# Designing a nanobody against a TOBE domain-containing protein

The target is a TOBE domain-containing protein from Nitrospiraceae.

Target sequence: MISAQNQVKGRITNIQSGEAMSLVTIQAGDHTVVSAVTNHGVKGLALKANDSVTAVVKSTEAMLIKDGGAQIKISARNLFKGQVESIDKGEAMGFVKVSAGSLHLGAAITRQSLDEMQLAAGTPVTVAIKATEVMLIKE

Starting nanobody, numbered sequentially along the chain: QVQLQESGGGLVQPGGSLRLSCAASGSTFGVYAMGWYRQPPGKQREWVATINDDGDIVYADSVKGRFAISRDNAKNTVYLQMNDLKPEDTAVYYCNAQDFFGQSWGQGTQVTVSS

Co-folded model of the target and the binder:
């Protein structure tokens, strides 16, 4: 199975500049998505508020949290509550599609994790994605 | 954590106007953006507009040209002026604040556009 990329279109609503990195906040449907981009990248892409962008996240960089992910303190800035839509099981890996409001996100996890979590269609989960794993494409 | 209180909802005829207010209280440290979302009956919540600390404003396409978001920093209040209201604008409108730790939500105010 080829690792799928999650592509989420949205508009930049805020850029918080730090010394070396900036946090770019994107409105994507009913969710906000946060990407950590080098200041060089912000300048190179000329990112600003109201720009249309696509947020790209490899499915292998999306984690799943079962049973009340809101109570778990985790450093990932992107937490999308939803439910399992479908599961495609392989021998080593499983691909889990999650419906979170207007977002449809895929997570590629190990088969062992898939089995231990007892995931099925309808299971409530949270998709967790680090801001540093979110790439931006300016359109 | 910031606390948000919406007001100004109500019943209005098509073509009419309403102004929603969202008063922010508590700790506003780290709040970098505020905005409005709405949830129409039986539908998913949808984003309406955002205003950030720099004064940049972004609107959803469905309300562009009809709605105007603004902010009064002295009152810690964000407004949503809704003009030329249509039945499809009927929804519960929620105020939202974004900070370093996540998002805060108000309890919502009902807007009903009906003849």
């Amino acid at each position: 199975m080829i690792s799928a990329q999650n592509q989420v279109k949205g508009r930049i609503t805020n850029i918080q500049s730090g010394e070396a990195m900036s946090l770019v906040t994107i409105q994507a449907g009913d969710h906000t998505v946060v990407s950590a981009v080098t200041n060089h990248g912000v300048k190179g892409l000329a990112l600003k508020a109201n720009d249309s962008v696509t947020a790209v996240v490899k499915s292998t960089e999306a984690m799943l949290i079962k049973d009340g992910g809101a109570q778990i303190k985790i450093s990932a800035r992107n937490l999308f509550k939803g439910q399992v839509e479908s599961i495609d099981k392989g021998e080593a890996m499983g691909f889990v599609k999650v419906s979170a409001g207007s977002l449809h996100l895929g997570a590629a996890i190990t088969r062992q994790s898939l089995d231990e979590m007892q995931l099925a269609a309808g299971t409530p989960v949270t998709v967790a994605i680090k801001a540093t794993e979110v790439m931006l494409i300016k359109e | 954590q910031v606390q948000l209180q919406e007001s100004g909802g109500g019943l209005v005829q098509p073509g009419g106007s309403l102004r929603l207010s969202c008063a922010a209280s508590g700790s506003t440290f780290g709040v970098y953006a505020m905005g409005w979302y709405r949830q129409p009956p039986g539908k998913q919540r949808e984003w309406v507009a955002t205003i950030n600390d720099d004064g940049d404003i972004v609107y959803a396409d469905s309300v562009k040209g009809r709605f105007a978001i603004s902010r009064d920093n002295a009152k810690n209040t964000v407004y949503l002026q809704m003009n030329d209201l249509k039945p499809e604008d009927t929804a519960v409108y929620y105020c939202n604040a974004q900070d370093f730790f996540g998002q805060s939500w108000g309890q919502g105010t009902q807007v009903t556009v009906s003849s």

Every structure and binding change here is a computed prediction, and none has been measured.

## Tyr32Leu/Tyr59Asp/Asp99Asn

Could Tyr32Leu/Tyr59Asp/Asp99Asn weaken binding relative to the starting design, our reference? Yes, predicted binding falls sharply, and no reliable bound arrangement emerges.

In the reference, CDR1's Tyr32 rests on the target's Asn14 and Gln16, the backbone of CDR2's Tyr59 hydrogen-bonds to target Arg11, and CDR3's Asp99 grazes target Arg77. The swaps remove aromatic rings and move a negative charge, but we cannot tell which change matters.

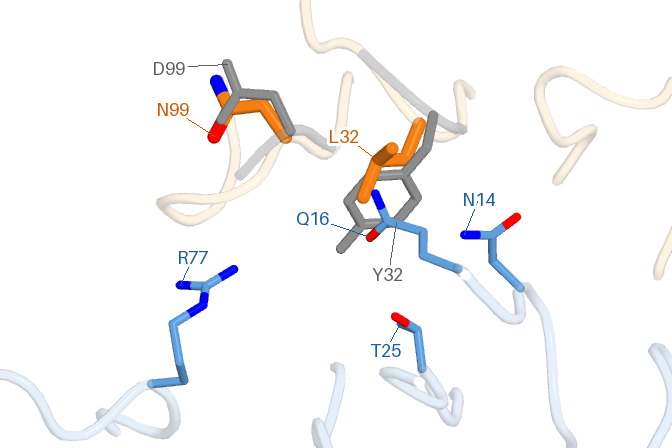
Tyr32Leu and Asp99Asn, overlaid on the reference pose near target Asn14, Gln16, Thr25 and Arg77, with old side chains gray, new ones orange and target residues blue. Here and below, any dashes link polar atoms that lie close in one sampled model; some don't hold up in repeat predictions, and the text doesn't count them.

## Gln98Leu

Does Gln98Leu improve on the reference? No, modelled binding declines steeply, and the nanobody's placement becomes uncertain.

Gln98, in CDR3, only brushes the target's Thr25 and Thr32. Leucine gives up a polar amide, but such light contacts hardly explain so large a loss.

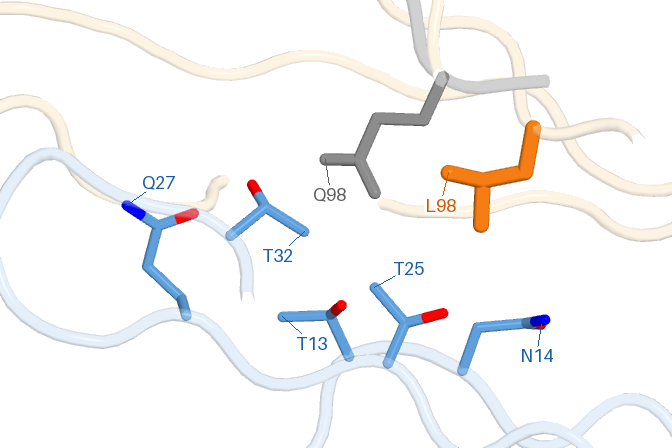
Gln98Leu with target Thr13, Asn14, Thr25, Gln27 and Thr32.

## Asn52Leu

Is the Asn52Leu variant worse at binding than the reference? Yes, it is predicted to be far worse, with no dependable docking.

Asn52, in CDR2, hydrogen-bonds to the backbone of target Thr13 and to target Asn14, against which it also packs. Leucine is similar in size but its side chain cannot form hydrogen bonds, so the amide probably anchors the loop to this strand.

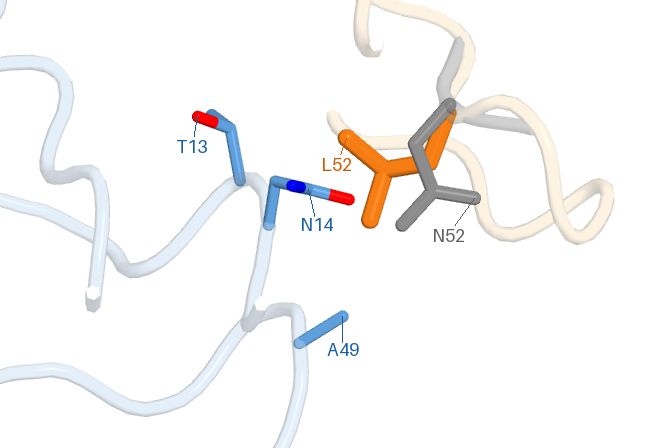
Asn52Leu, overlaid on the reference pose, with target Thr13, Asn14 and Ala49.

## Tyr32Gln

Could Tyr32Gln weaken the interaction? Yes, it likely weakens it greatly, and the complex cannot be modelled with confidence.

Glutamine might seem a natural partner for the target's Asn14 and Gln16. But its flexible chain lacks tyrosine's broad, flat face, which may be what those amides lie against in this design.

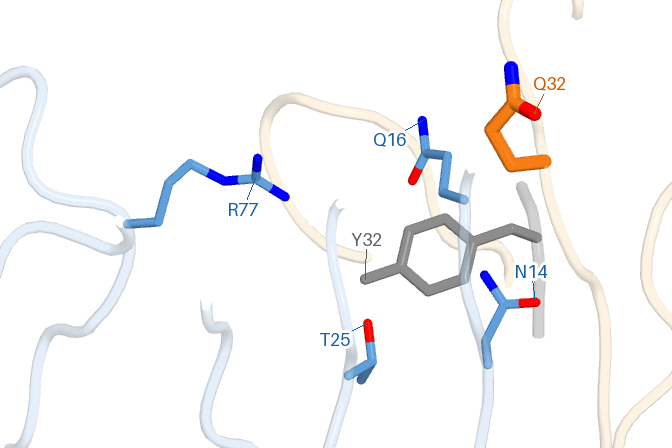
Tyr32Gln with target Asn14, Gln16, Thr25 and Arg77.

## Tyr32Trp

Compared with the reference, does Tyr32Trp bind better? No, predicted binding drops heavily, again without a trustworthy placement.

Tryptophan keeps a ring for target Asn14 and Gln16, but is bulkier and lacks the hydroxyl. Aromatic character alone is apparently not enough.

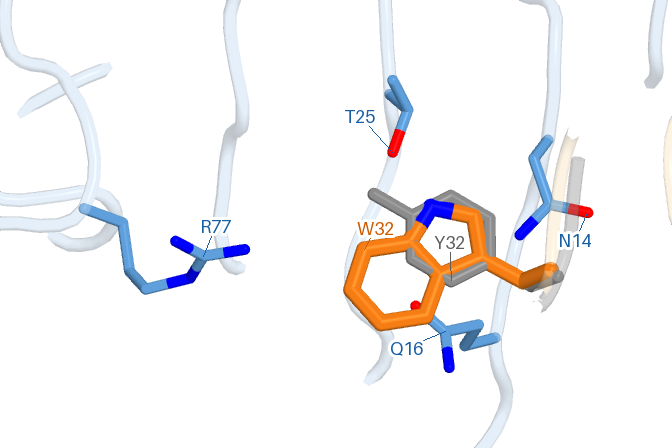
Tyr32Trp, overlaid on the reference pose, with target Asn14, Gln16, Thr25 and Arg77.

## Gln103His

Is Gln103His a poorer binder than the reference? No, it is predicted to be better, and becomes the new reference.

Gln103, in CDR3, hydrogen-bonds to the target's Thr32. Histidine keeps that bond and also packs against the threonine, so a polar ring seems to serve both purposes. The gain comes even though framework Gln44 loses its contacts with the target's Gly101 and Ser102.

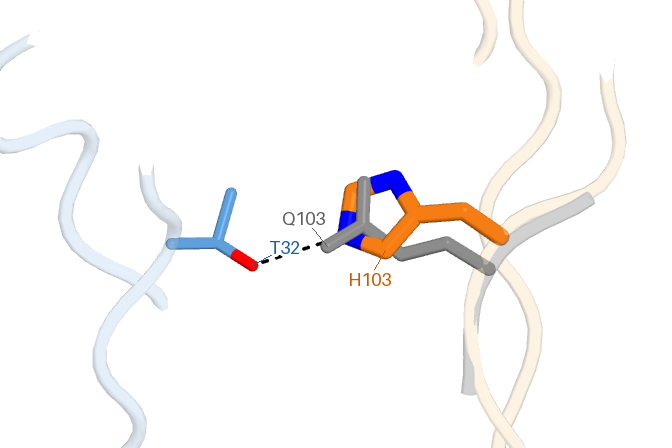
Gln103His with target Thr32.

## Asp53Ser

Might Asp53Ser weaken the interaction? Yes, it is expected to, and the reference stays.

Neither aspartate nor serine at this CDR2 position keeps steady contact with the target. Elsewhere, the binder's Phe100 gains packing on target Leu23, while its Tyr32 loses packing on target Asn14. The effect may be indirect, through the seating of neighbouring loops.

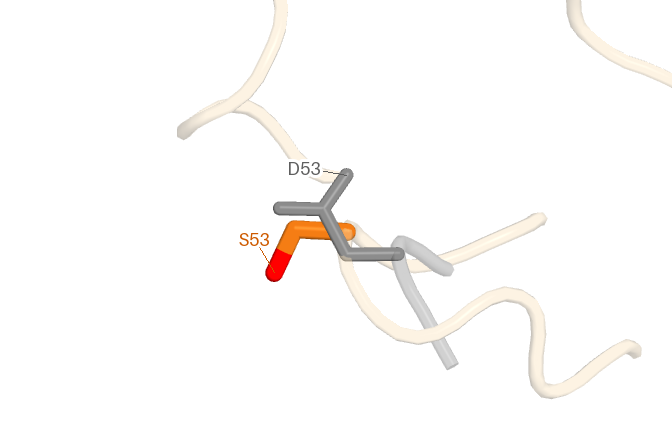
Asp53Ser, with no target residue near enough to draw.

## Asp54Lys

Has binding improved with Asp54Lys? Yes, the prediction improves, and Lys54 joins His103 in the reference.

Asp54, in CDR2, has no lasting target contact, whereas lysine hydrogen-bonds to the backbone of target Ile15. Its length and terminal amine plausibly suit an exposed strand backbone. The binder's Gln44 also returns to target Gly101.

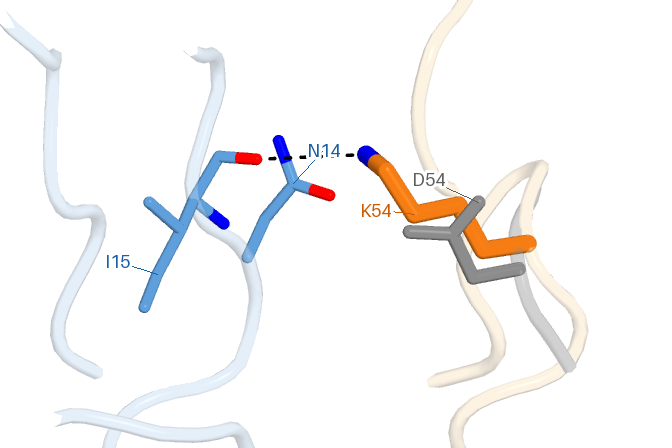
Asp54Lys with target Asn14 and Ile15.

## Asp53Ser alongside Lys54

With Lys54 in place, is Asp53Ser worse than the reference? Yes, its predicted binding is worse, so this step is dropped.

Asp53 now grazes target Asn14, and serine loses that touch. The binder's Gln98 gains a hydrogen bond and packing with target Thr32, but Tyr32 again leaves target Asn14, and Gln44 leaves target Gly101. New contacts need not make up for those displaced.

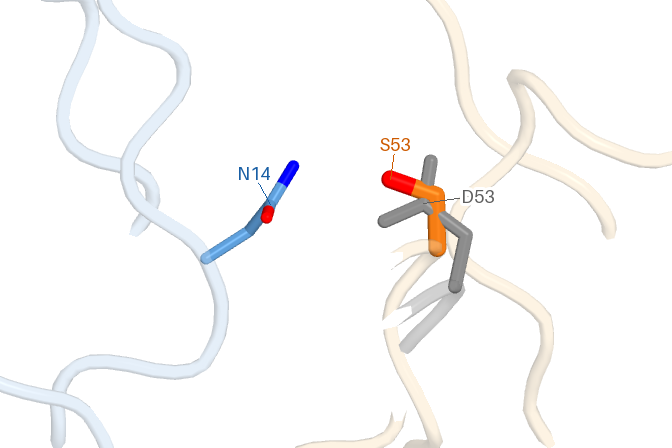
Asp53Ser with target Asn14.

## Tyr32Leu/Gln98Leu/Phe100Glu

Could Tyr32Leu/Gln98Leu/Phe100Glu weaken the interaction? Unlikely; it should stay similar, and the reference is unchanged.

The binder's Leu32 packs on target Gln16 and trades tyrosine's packing on Asn14 for a backbone hydrogen bond. Leu98 skims target Thr25 and Thr32, as glutamine did. In CDR3, Phe100's backbone bond to target Arg77 gives way to a faint touch from glutamate, despite their opposite charges.

The binder's Asp53 and Lys54 both gain hydrogen bonds to target Asn14, perhaps compensating. Both leucines appeared in earlier steps that fared badly, so their cost seems to depend on the surrounding sequence.

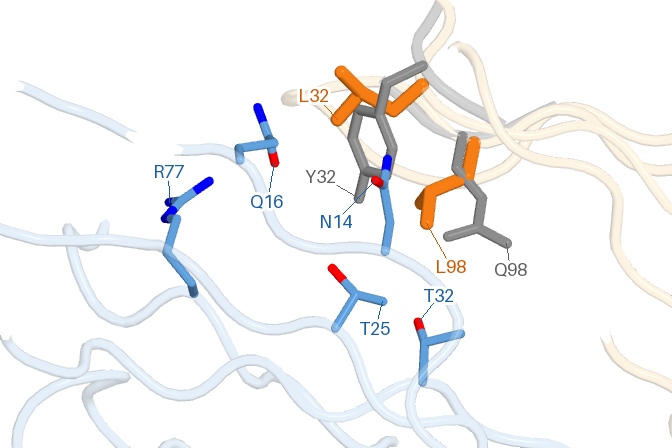
Tyr32Leu and Gln98Leu with target Asn14, Gln16, Thr25, Thr32 and Arg77.

## Asp53Thr

Does Asp53Thr bind better than the reference? No, computed binding declines sharply.

Threonine loses aspartate's light touch on target Asn14. As in the first serine step, the binder's Phe100 gains target Leu23 while Tyr32 loses target Asn14. Threonine's branching might strain the loop, but the contacts do not explain why it costs more than serine.

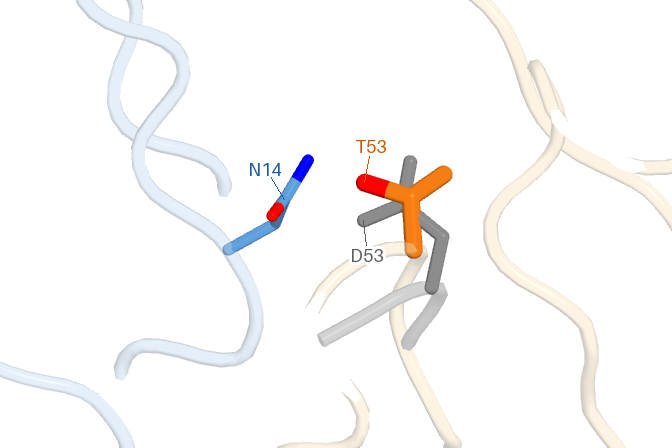
Asp53Thr with target Asn14.

## Phe29Ser/Asp53Ser/Phe101Ala

Is the Phe29Ser/Asp53Ser/Phe101Ala variant worse than the reference? No, it is predicted to be better, and all three swaps carry forward.

The binder's positions 29, in CDR1, and 101, in CDR3, have no steady target contact before or after, and Ser53 gives up the brush with target Asn14. Contacts therefore do not explain the gain.

Since Asp53Ser alone was unfavorable, one or both phenylalanine swaps presumably help, perhaps by letting the loops settle differently. This time the binder's Tyr32 stays on target Asn14.

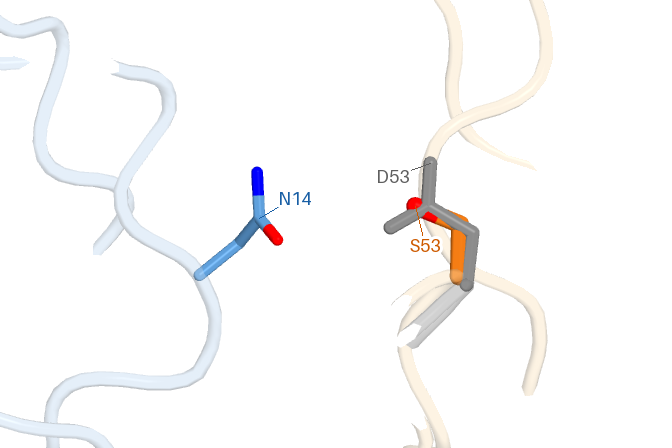
Asp53Ser with target Asn14.

## Thr50Val

Could Thr50Val weaken the interaction? Yes, it likely weakens it a great deal, so threonine stays.

Valine has nearly the same shape, and this CDR2 position still packs on target Thr13. Yet the nanobody shifts, losing Asn52's packing on target Asn14 and Tyr59's backbone bond to target Arg11. Threonine's hydroxyl may help hold CDR2 in position.

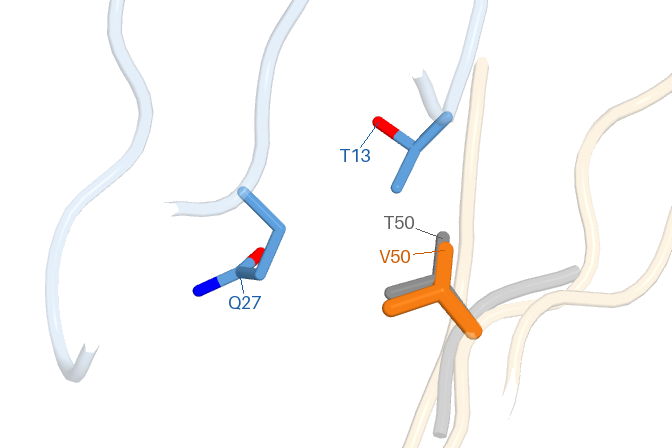
Thr50Val with target Thr13 and Gln27.

## Val58Leu

Does Val58Leu improve binding over the reference? No, modelled binding declines, and valine is kept.

Either side chain at this CDR2 position packs on the target's Arg11, Thr13 and Asn50. With leucine, however, framework Asp61 loses its salt bridge to Arg11. The longer side chain may nudge the charged pair apart.

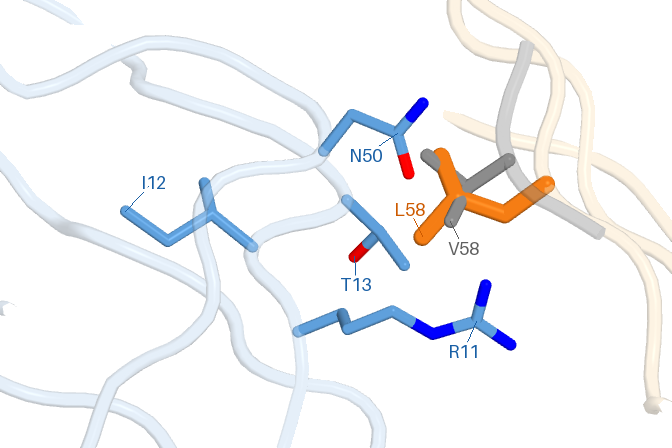
Val58Leu with target Arg11, Ile12, Thr13 and Asn50.

## Phe100Leu

Is Phe100Leu worse at binding than the reference? No, they are predicted to be comparable, and the reference stands.

The binder's Phe100 now packs on target Gln16 and bonds through its backbone to target Arg77. Leucine only grazes them, which suggests these contacts contribute little.

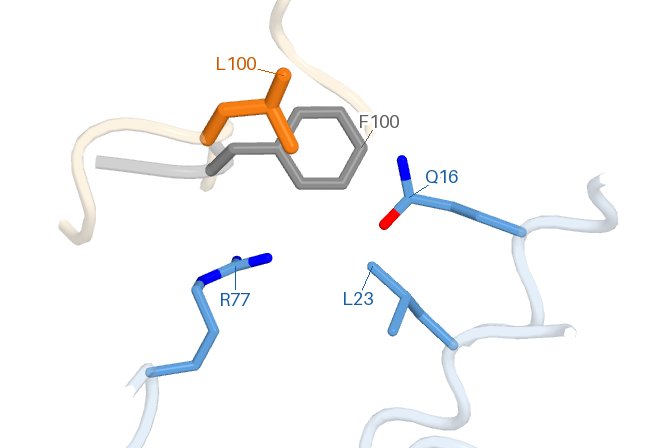
Phe100Leu with target Gln16, Leu23 and Arg77.

## What the target wants from a binder

The best design carries Phe29Ser/Asp53Ser/Asp54Lys/Phe101Ala/Gln103His. Its predicted binding is far better than at the start, and its interface is modelled with confidence.

Final sequence: QVQLQESGGGLVQPGGSLRLSCAASGSTSGVYAMGWYRQPPGKQREWVATINSKGDIVYADSVKGRFAISRDNAKNTVYLQMNDLKPEDTAVYYCNAQDFAGHSWGQGTQVTVSS

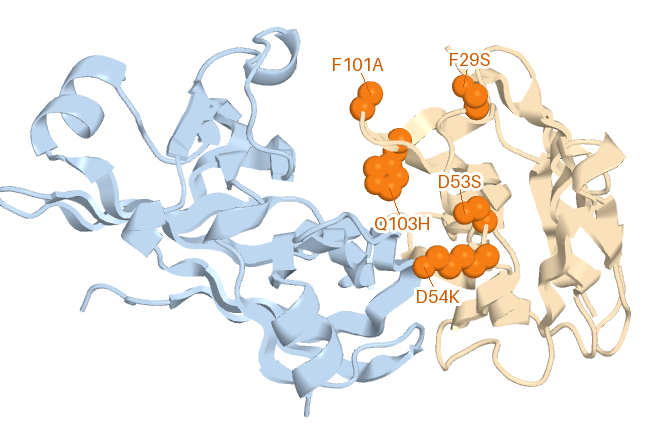
The final complex, with the target pale blue, the binder pale orange and the changed side chains as orange spheres.

The predictions favor a CDR2 closely fitted to the target strand from Arg11 to Gln16. On the binder, that means a small hydroxyl side chain at 50, a hydrogen-bonding amide at 52, a long amine-tipped side chain at 54 and compact valine at 58. Tyr59's backbone and Asp61's charge hold target Arg11.

Beyond that loop, they favor tyrosine at binder position 32 against target Asn14, and a polar ring at 103 against target Thr32. The binder's Tyr37 and Trp47 meet target Gln27, while Gln44 and Asp56 rest on target Gly101 and Ala49 respectively, though none of these was varied. Binder position 100 appears tolerant.

The predictions argue against hydrophobic replacements at binder positions 50 and 52, extra length at 58, and glutamine or tryptophan at 32. Leucine at 32 or 98 holds up only in one later combination. Replacing Asp53 alone is also disfavored, with serine coming out ahead only alongside the smaller residues at 29 and 101.